# Side-chain replacements in a nanobody against an ArsR-type domain

The starting design is a nanobody modelled against an HTH ArsR-type domain-containing protein from Verrucomicrobiota, resting on a surface of helix, loop and strand. All structures and binding changes described here come from a computational model of the interface, not from measurement.

Target sequence: MSQKQSPAALEKIARSFRALSEPTRLMLLQELKAGPMSVNELVEISGLSQANISKQLAVLRDEGFLDREQRGTAAIYSIGDPMVMELCKLMCEGMNRRAKERAIHFSI

Starting nanobody: QVQLVESGGGLVQAGGSLRLSCAASGSTSNIIRRGWYRQAPGKQRELVAAISREGEIYYADSVKGRFTLSRDNAKNTVYLQMNSLKPEDTAVYYCNVRTRQEYWGQGTQVTVSS

Predicted starting complex, target first:
């Protein structure tokens, strides 16, 4: 990057990363990677309350990571910006690489 | 425990049709959704079609209008009718069942020649 970001731009970027810094929201992304799901399906899969699931889905949608569509009485969520899955993939790859490096050092 | 038995794959010419079936057995009362995914060589597994417990059906855009998912609850079976097949539909097709756990069939090859 040849240009520094303004403080206001950095706050917007940080807000998007904060949306990804919650285990429940990561679980929701993981489930939705496999295709669209209703709120009721996500509640049943997770065992968490509908209020909790709905709140977490809204945080992700507000950042553009999910799309929401009403179909009859069901609210259907899907991955909105596919870049969110690429970001998560990169993070997991880095974490896996570092874990392998530490294991090698301990195994002598 | 849910066991899945897939059938119906094979070789077909472009424009042809195939019908896949997936029978589920075991602890099937807690099924949340079921459907089909596919994986072509060198590509990631992708949703083809799925049906919720309430009967809501979702299709991938690439198959919408050509593929039809249906179910027979008495037989615990879902069917994927694949019409107007194209070479790009060539893949291994996997039956999927979601409870609080996820179950996959062993896969069935579908090959569409031009």
């Amino acid at each position: 990057m040849s240009q520094k970001q303004s403080p206001a731009a950095l706050e917007k970027i940080a807000r998007s990363f904060r949306a990804l810094s919650e285990p429940t929201r990561l679980m929701l992304l993981q489930e939705l990677k496999a295709g669209p799901m209703s709120v009721n399906e996500l509640v049943e899969i997770s065992g968490l309350s509908q209020a909790n699931i709905s709140k977490q889905l809204a945080v992700l949608r507000d950042e553009g990571f999910l799309d929401r569509e009403q179909r009859g009485t069901a609210a259907i969520y899907s991955i909105g910006d596919p870049m969110v899955m690429e970001l998560c993939k990169l993070m997991c790859e880095g974490m896996n690489r570092r874990a392998k490096e530490r294991a090698i050092h301990f195994s002598i | 425990q849910v066991q899945l038995v897939e059938s119906g794959g094979g070789l077909v010419q472009a424009g042809g049709s195939l019908r896949l079936s997936c029978a589920a057995s075991g602890s099937t009362s807690n099924i949340i959704r079921r459907g089909w995914y596919r994986q072509a060589p060198g590509k990631q597994r992708e949703l083809v079609a799925a049906i919720s417990r309430e009967g809501e059906i979702y299709y991938a855009d690439s198959v919408k209008g050509r593929f039809t998912l249906s179910r027979d609850n008495a037989k615990n079976t879902v069917y994927l009718q694949m019409n107007s097949l194209k070479p790009e539909d060539t893949a291994v097709y996997y039956c999927n069942v979601r409870t609080r756990q996820e179950y996959w069939g062993q896969g069935t090859q579908v090959t569409v020649s031009s």

Numbering is sequential along each chain and follows no antibody scheme. In CDR1, Ile32 packs on the target's helical Glu41, Glu44 and Ile45, while Arg33 lies against target Met37 and Glu41 and hydrogen-bonds to the Pro36 backbone. Framework Tyr37 meets target Ala34. In CDR2, Arg53 pairs with target Glu44, and Tyr58 touches the target's strand residue Ile76. In CDR3, Arg98 pairs with target Glu31 and packs on Ile45.

Each candidate is built on, and compared with, the best design so far, called the template.

## 1. Ser52Pro, Arg53Pro and Arg100Lys

With Ser52Pro, Arg53Pro and Arg100Lys, the predicted interface is likely worse than the template's. No reliable pose emerges. Proline cannot keep Arg53's salt bridge to target Glu44, and consecutive prolines may distort CDR2, but the three effects cannot be separated.

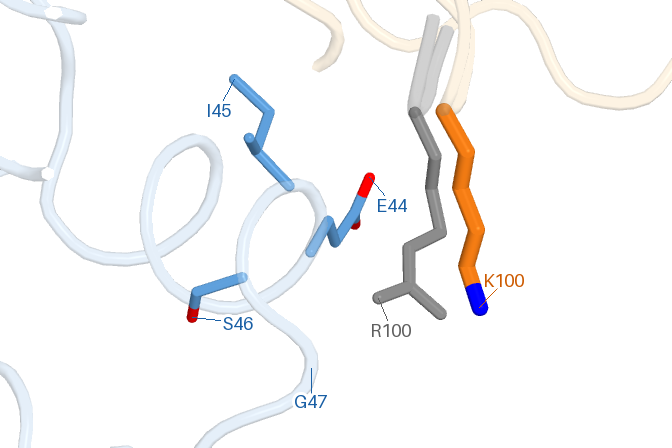
Arg100Lys near target Glu44, Ile45, Ser46 and Gly47, with the old side chain gray, the new one orange and the target blue. These views use one predicted model apiece and draw its polar contacts as dashes; the text follows the consensus of the predictions, so the two can differ.

## 2. Arg33Trp

According to the model, Arg33Trp greatly decreases binding. The nanobody can no longer be placed with confidence. A rigid, uncharged ring is probably a poor substitute for a flexible hydrogen-bond donor beside the target's Pro36 backbone and acidic Glu41.

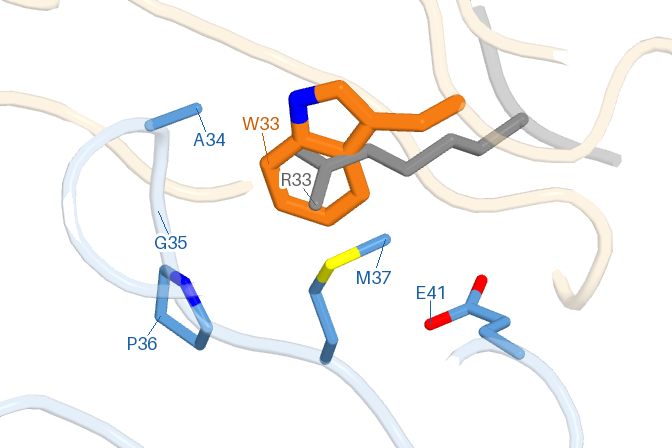
Arg33Trp beside target Pro36, Met37 and Glu41.

## 3. Ile32Leu

The Ile32Leu variant is predicted to lose affinity. Leucine still packs on target Glu44 and Ile45 but no longer on Glu41. The two side chains are isomers, so the position of the branch appears to matter against this helix.

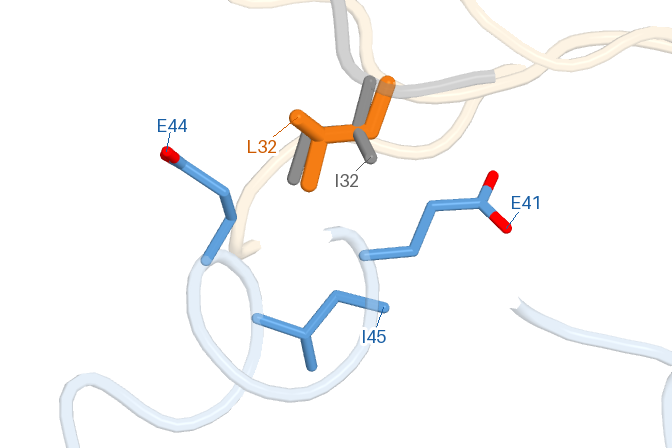
Ile32Leu against target Glu41, Glu44 and Ile45.

## 4. Arg33Tyr

The computed interface for Arg33Tyr is likely far worse than the template's. As with tryptophan, the pose is uncertain. Tyrosine can donate a hydrogen bond, but apparently this does not replace arginine's charge and flexibility.

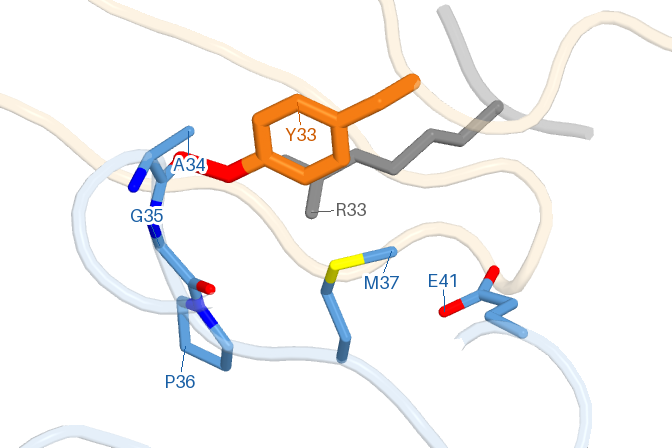
Arg33Tyr beside target Pro36, Met37 and Glu41.

## 5. Arg98Phe

In the model, Arg98Phe sharply decreases binding. Phenylalanine cannot form the salt bridge to target Glu31, and no dependable pose remains. Either the lost charge or the bulky ring could be responsible.

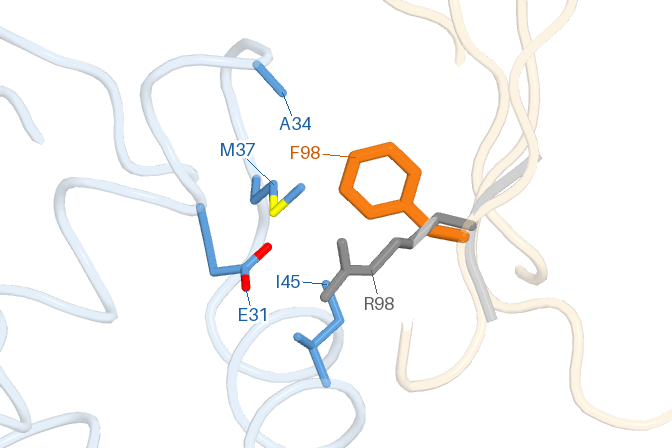
Arg98Phe near target Glu31 and Ile45.

## 6. Tyr58Trp

The Tyr58Trp variant is expected to keep about the same affinity, and the template stands. The pose shifts, with position 58 leaving target Ile76 for Gly35 and Pro36. Binder Arg33 exchanges the target's Pro36 backbone for Glu31 and Ala34, while binder Tyr37 loses its packing on Ala34. These changes seem to cancel.

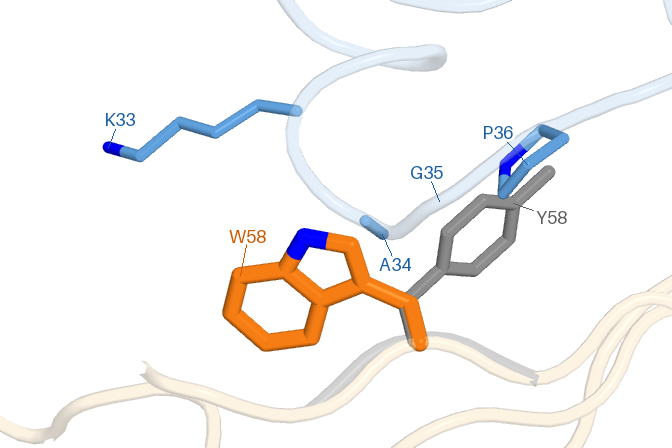
Tyr58Trp near target Gly35 and Pro36, with the old binder laid onto the new pose.

## 7. Ile57Glu

Ile57Glu gives a predicted interface likely better than the template's, and this candidate becomes the template. Where isoleucine only grazes target Arg71, glutamate hydrogen-bonds to it through its own backbone. Its CDR2 neighbours also gain packing: Ser52 on target Glu41, Glu56 on Ile76 and Tyr58 on Met37. The benefit may therefore come from a better-seated loop.

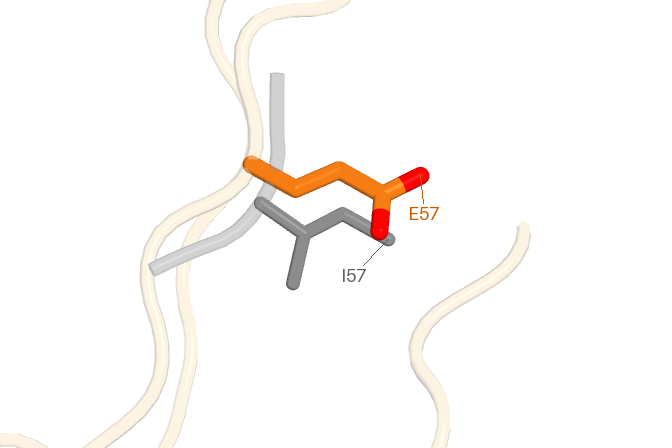
Ile57Glu, with no target residue close enough to be drawn.

## 8. Arg33Met, Glu54Arg and Tyr58Phe

According to the model, Arg33Met, Glu54Arg and Tyr58Phe together greatly decrease binding. No trustworthy pose is found. In this template, Arg33 forms a salt bridge with target Glu41, and Tyr58 hydrogen-bonds to Glu41 and the Ser38 backbone. Removing these polar groups may outweigh any relief of the repulsion between binder Glu54 and target Glu44.

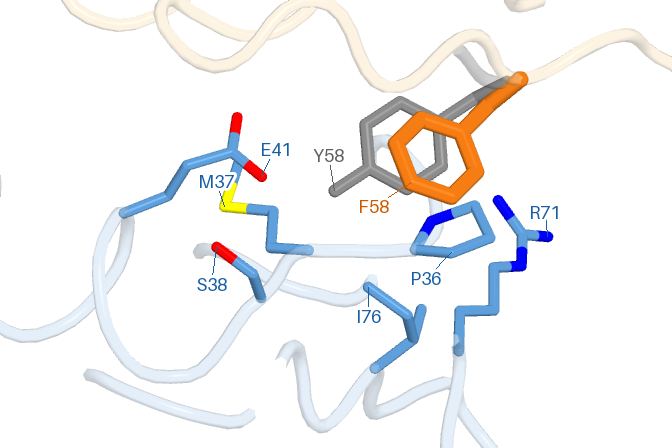
Tyr58Phe near target Met37, Ser38 and Glu41, with the variant laid onto the earlier design's pose.

## 9. Arg33Gln, Glu54Ser and Tyr58Ile

The variant carrying Arg33Gln, Glu54Ser and Tyr58Ile is predicted to lose much of its affinity. Its placement is again uncertain. Glutamine is polar but cannot form a salt bridge with target Glu41, and isoleucine lacks tyrosine's ring and hydroxyl. No single replacement can be blamed.

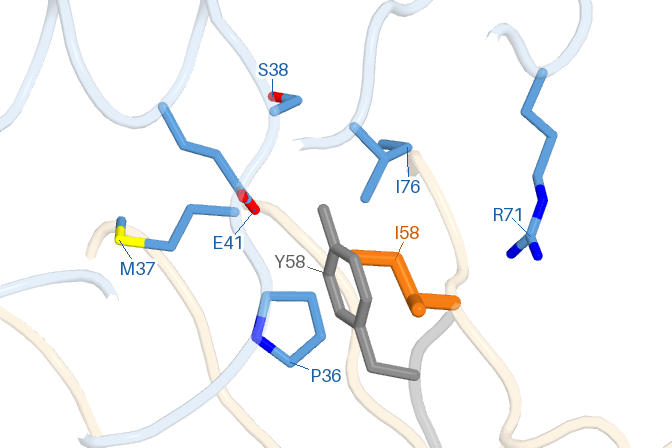
Tyr58Ile near target Pro36, Met37, Glu41 and Ile76.

## 10. Glu56Asp

With Glu56Asp, the modelled interface is likely worse than the template's. Glutamate pairs with target Arg71 and packs on Ile76, whereas aspartate, one methylene shorter, only brushes Ala74. Binder Arg33 and Tyr58 also lose contacts. Charge without reach appears insufficient here.

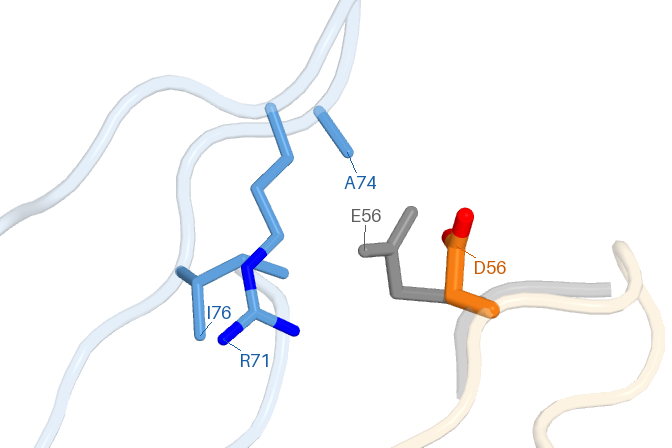
Glu56Asp near target Arg71, Ala74 and Ile76.

## 11. Tyr58Trp with Glu57 present

On this template, the model indicates that Tyr58Trp decreases binding. The pose shifts as before, taking the ring to target Gly35 and Pro36 and binder Arg33 to target Glu31. Tyrosine now has more to lose, including two hydrogen bonds and packing on target Met37 and Glu41, which may explain why the same replacement carries a cost.

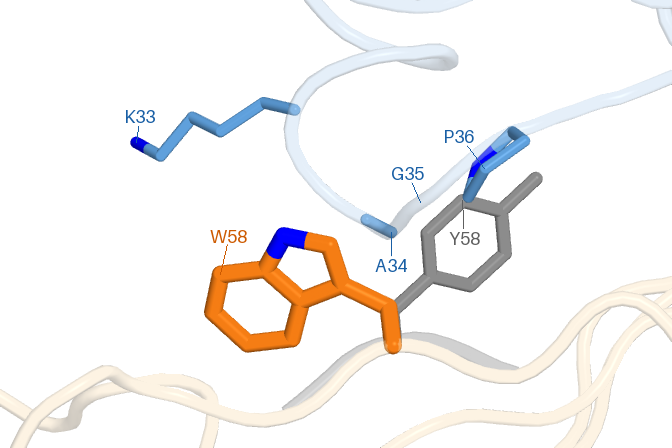
Tyr58Trp near target Gly35 and Pro36, with the old binder laid onto the new pose.

## 12. Glu56Asp, Tyr58Asn and Arg100Phe

The Glu56Asp, Tyr58Asn and Arg100Phe variant is expected to lose affinity. Asp56 keeps target Ile76 but not the Arg71 salt bridge. Asn58 hydrogen-bonds to target Arg71 yet packs only on Pro36, and Phe100 gives up arginine's hydrogen bond to the target's Glu44 backbone. Glu56Asp is unfavorable alone, so the other two cannot be judged.

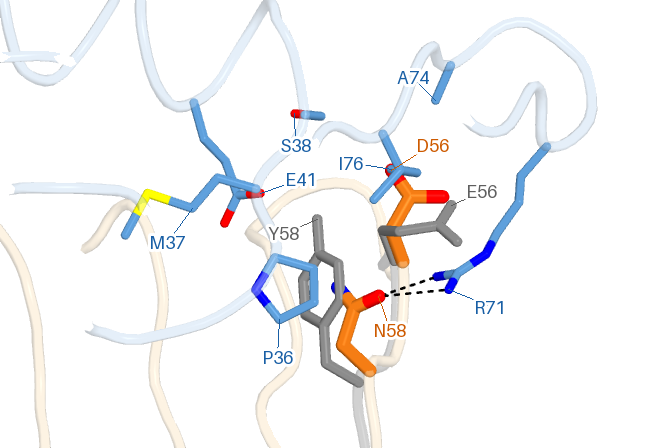
Tyr58Asn and Glu56Asp near target Pro36, Arg71 and Ile76.

## 13. Arg98Phe with Glu57 present

The predicted interface for Arg98Phe is likely far worse than this template's too. Arginine's contacts with target Glu31 and Ile45 give way to an unresolved pose. The additional CDR2 contacts apparently cannot compensate for the ring at this position.

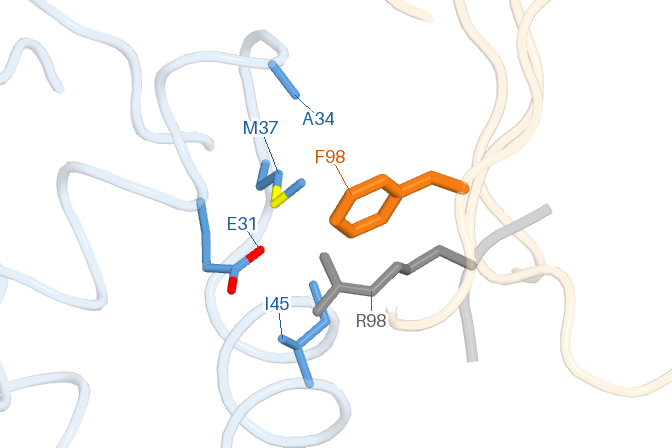
Arg98Phe near target Glu31, Ala34, Met37 and Ile45.

## 14. Arg53Lys

According to the model, Arg53Lys leaves binding essentially unaffected, and arginine is retained. Lysine preserves the salt bridge to target Glu44, suggesting that either long, positive side chain serves.

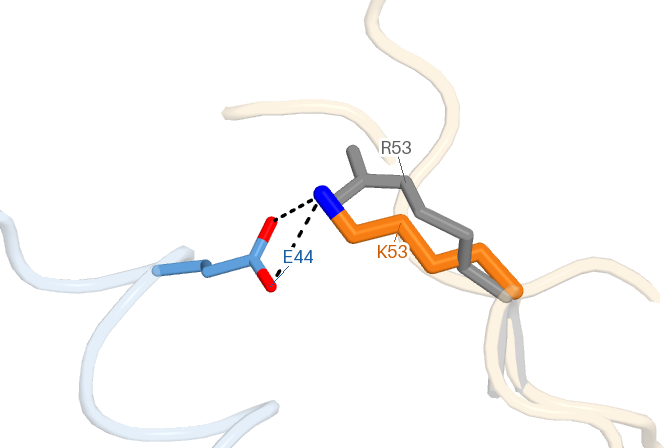
Arg53Lys facing target Glu44.

## 15. Ser52Arg

The Ser52Arg variant loses predicted affinity. Arginine turns serine's packing on target Glu41 into a salt bridge, but also approaches the positive target Arg71. The pose shifts, and binder Arg33 abandons target Glu41 and Pro36 for Glu31 and Ala34. Repulsion or bulk probably offsets the new pairing.

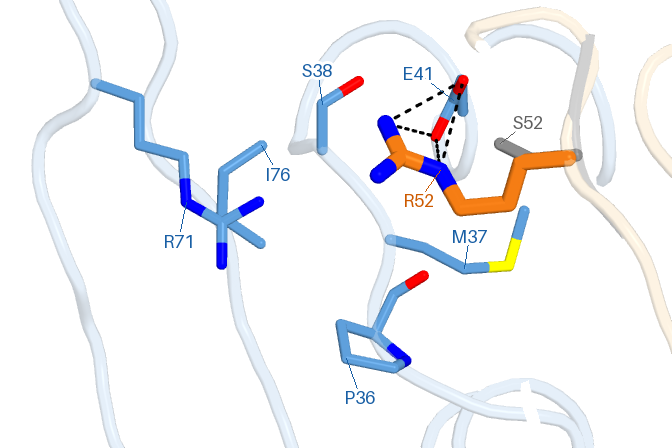
Ser52Arg near target Glu41 and Arg71, with the old binder laid onto the new pose.

## 16. Tyr58Lys

With Tyr58Lys, the computed interface is likely better than the template's, and the replacement is carried forward. The pose shifts, and lysine trades tyrosine's broad contacts for packing on target Ala34 and Gly35. Binder Arg33 moves to target Glu31, bonding to both its side chain and its backbone. Tryptophan produces a similar shift without benefit, so the contacts do not fully explain the gain. A flexible chain may simply fit this pose better.

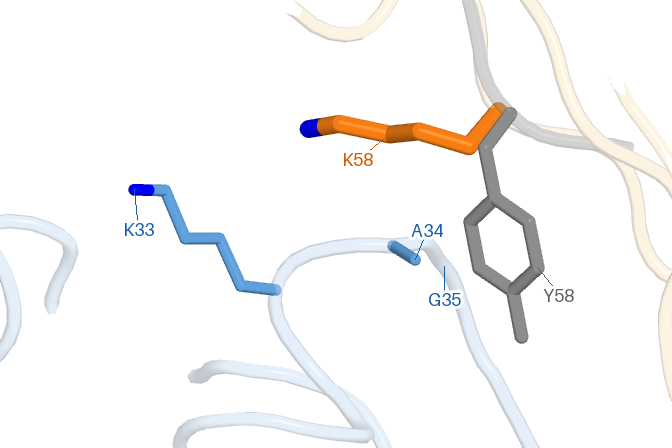
Tyr58Lys near target Lys33, Ala34 and Gly35, with the old binder laid onto the new pose.

## 17. Glu56Tyr

In the model, Glu56Tyr leaves binding about the same, and the template stands. The ring keeps target Pro36 and Ile76 and replaces the Arg71 salt bridge with packing. Binder Ser52 and Glu54 gain hydrogen bonds to target Glu41 and Ser38, respectively. Considered alongside aspartate, this suggests that reach matters more than charge at position 56.

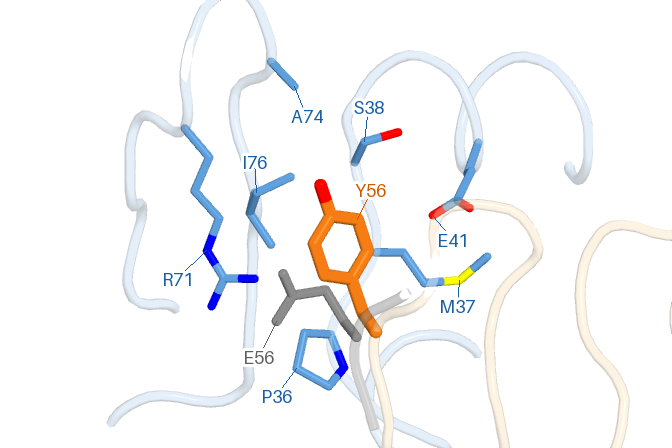
Glu56Tyr against target Pro36, Arg71 and Ile76.

## 18. Glu54Asp

The Glu54Asp variant is predicted to lose affinity. Aspartate gains a hydrogen bond to target Ser38 but stops packing on Ser38 and Ile76. It keeps both the backbone hydrogen bond to target Glu41 and the unfavorable proximity to its charge, so the shorter chain seems to sacrifice contact without relieving repulsion.

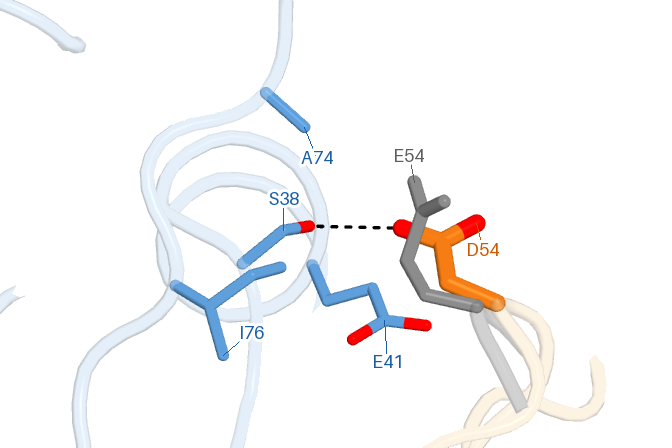
Glu54Asp near target Ser38, Glu41 and Ile76.

## 19. Ser52Thr, Glu56Tyr and Arg98Asn

Ser52Thr, Glu56Tyr and Arg98Asn give a predicted interface likely better than the template's, and all three are kept. Thr52 packs on and hydrogen-bonds to target Glu41, which serine scarcely touches. Tyr56 spreads across target Pro36, Glu41, Arg71 and Ile76. Asn98 keeps target Ile45 but drops the Glu31 salt bridge, which seems dispensable here, perhaps because binder Arg33 now supplies one. Glu56Tyr alone is neutral, and the gain cannot be assigned to any one replacement.

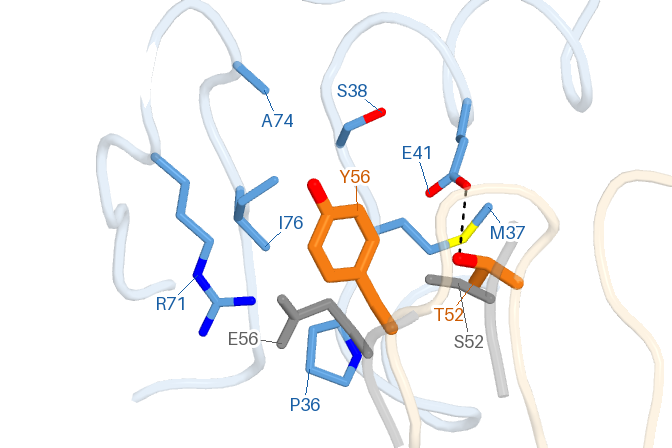
Glu56Tyr and Ser52Thr near target Pro36, Glu41, Arg71 and Ile76.

## The resulting design and the target's preferences

The best design carries Ser52Thr, Glu56Tyr, Ile57Glu, Tyr58Lys and Arg98Asn. Its interface is confidently modelled, and its predicted binding is far better than that of the starting design.

Final nanobody: QVQLVESGGGLVQAGGSLRLSCAASGSTSNIIRRGWYRQAPGKQRELVAAITREGYEKYADSVKGRFTLSRDNAKNTVYLQMNSLKPEDTAVYYCNVNTRQEYWGQGTQVTVSS

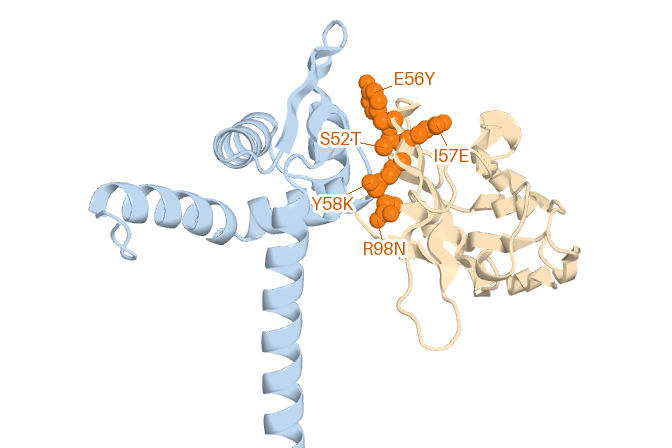
The final complex, with the target pale blue, the binder pale orange and the side chains that differ from the start as orange spheres.

The predictions favor positive binder residues opposite the target's helical glutamates: Arg33 for Glu31, and arginine or lysine at 53 for Glu44. Around target Ile45, they favor packing from binder Ile32, Asn98 and Arg100, the last also bonding to the target's Glu44 backbone.

In CDR2, the preferred arrangement has a small hydroxyl-bearing residue at 52 facing target Glu41, glutamate at 54 and 57, and lysine at 58 against target Ala34 and Gly35. Position 56 appears to need a side chain long enough to span target Arg71 and Ile76, whether glutamate or tyrosine.

The predictions disfavor aromatic rings at binder position 33, phenylalanine at 98, leucine at 32, arginine at 52, and shortening to aspartate at 54 or 56. They also discourage tryptophan at 58 once Glu57 is present.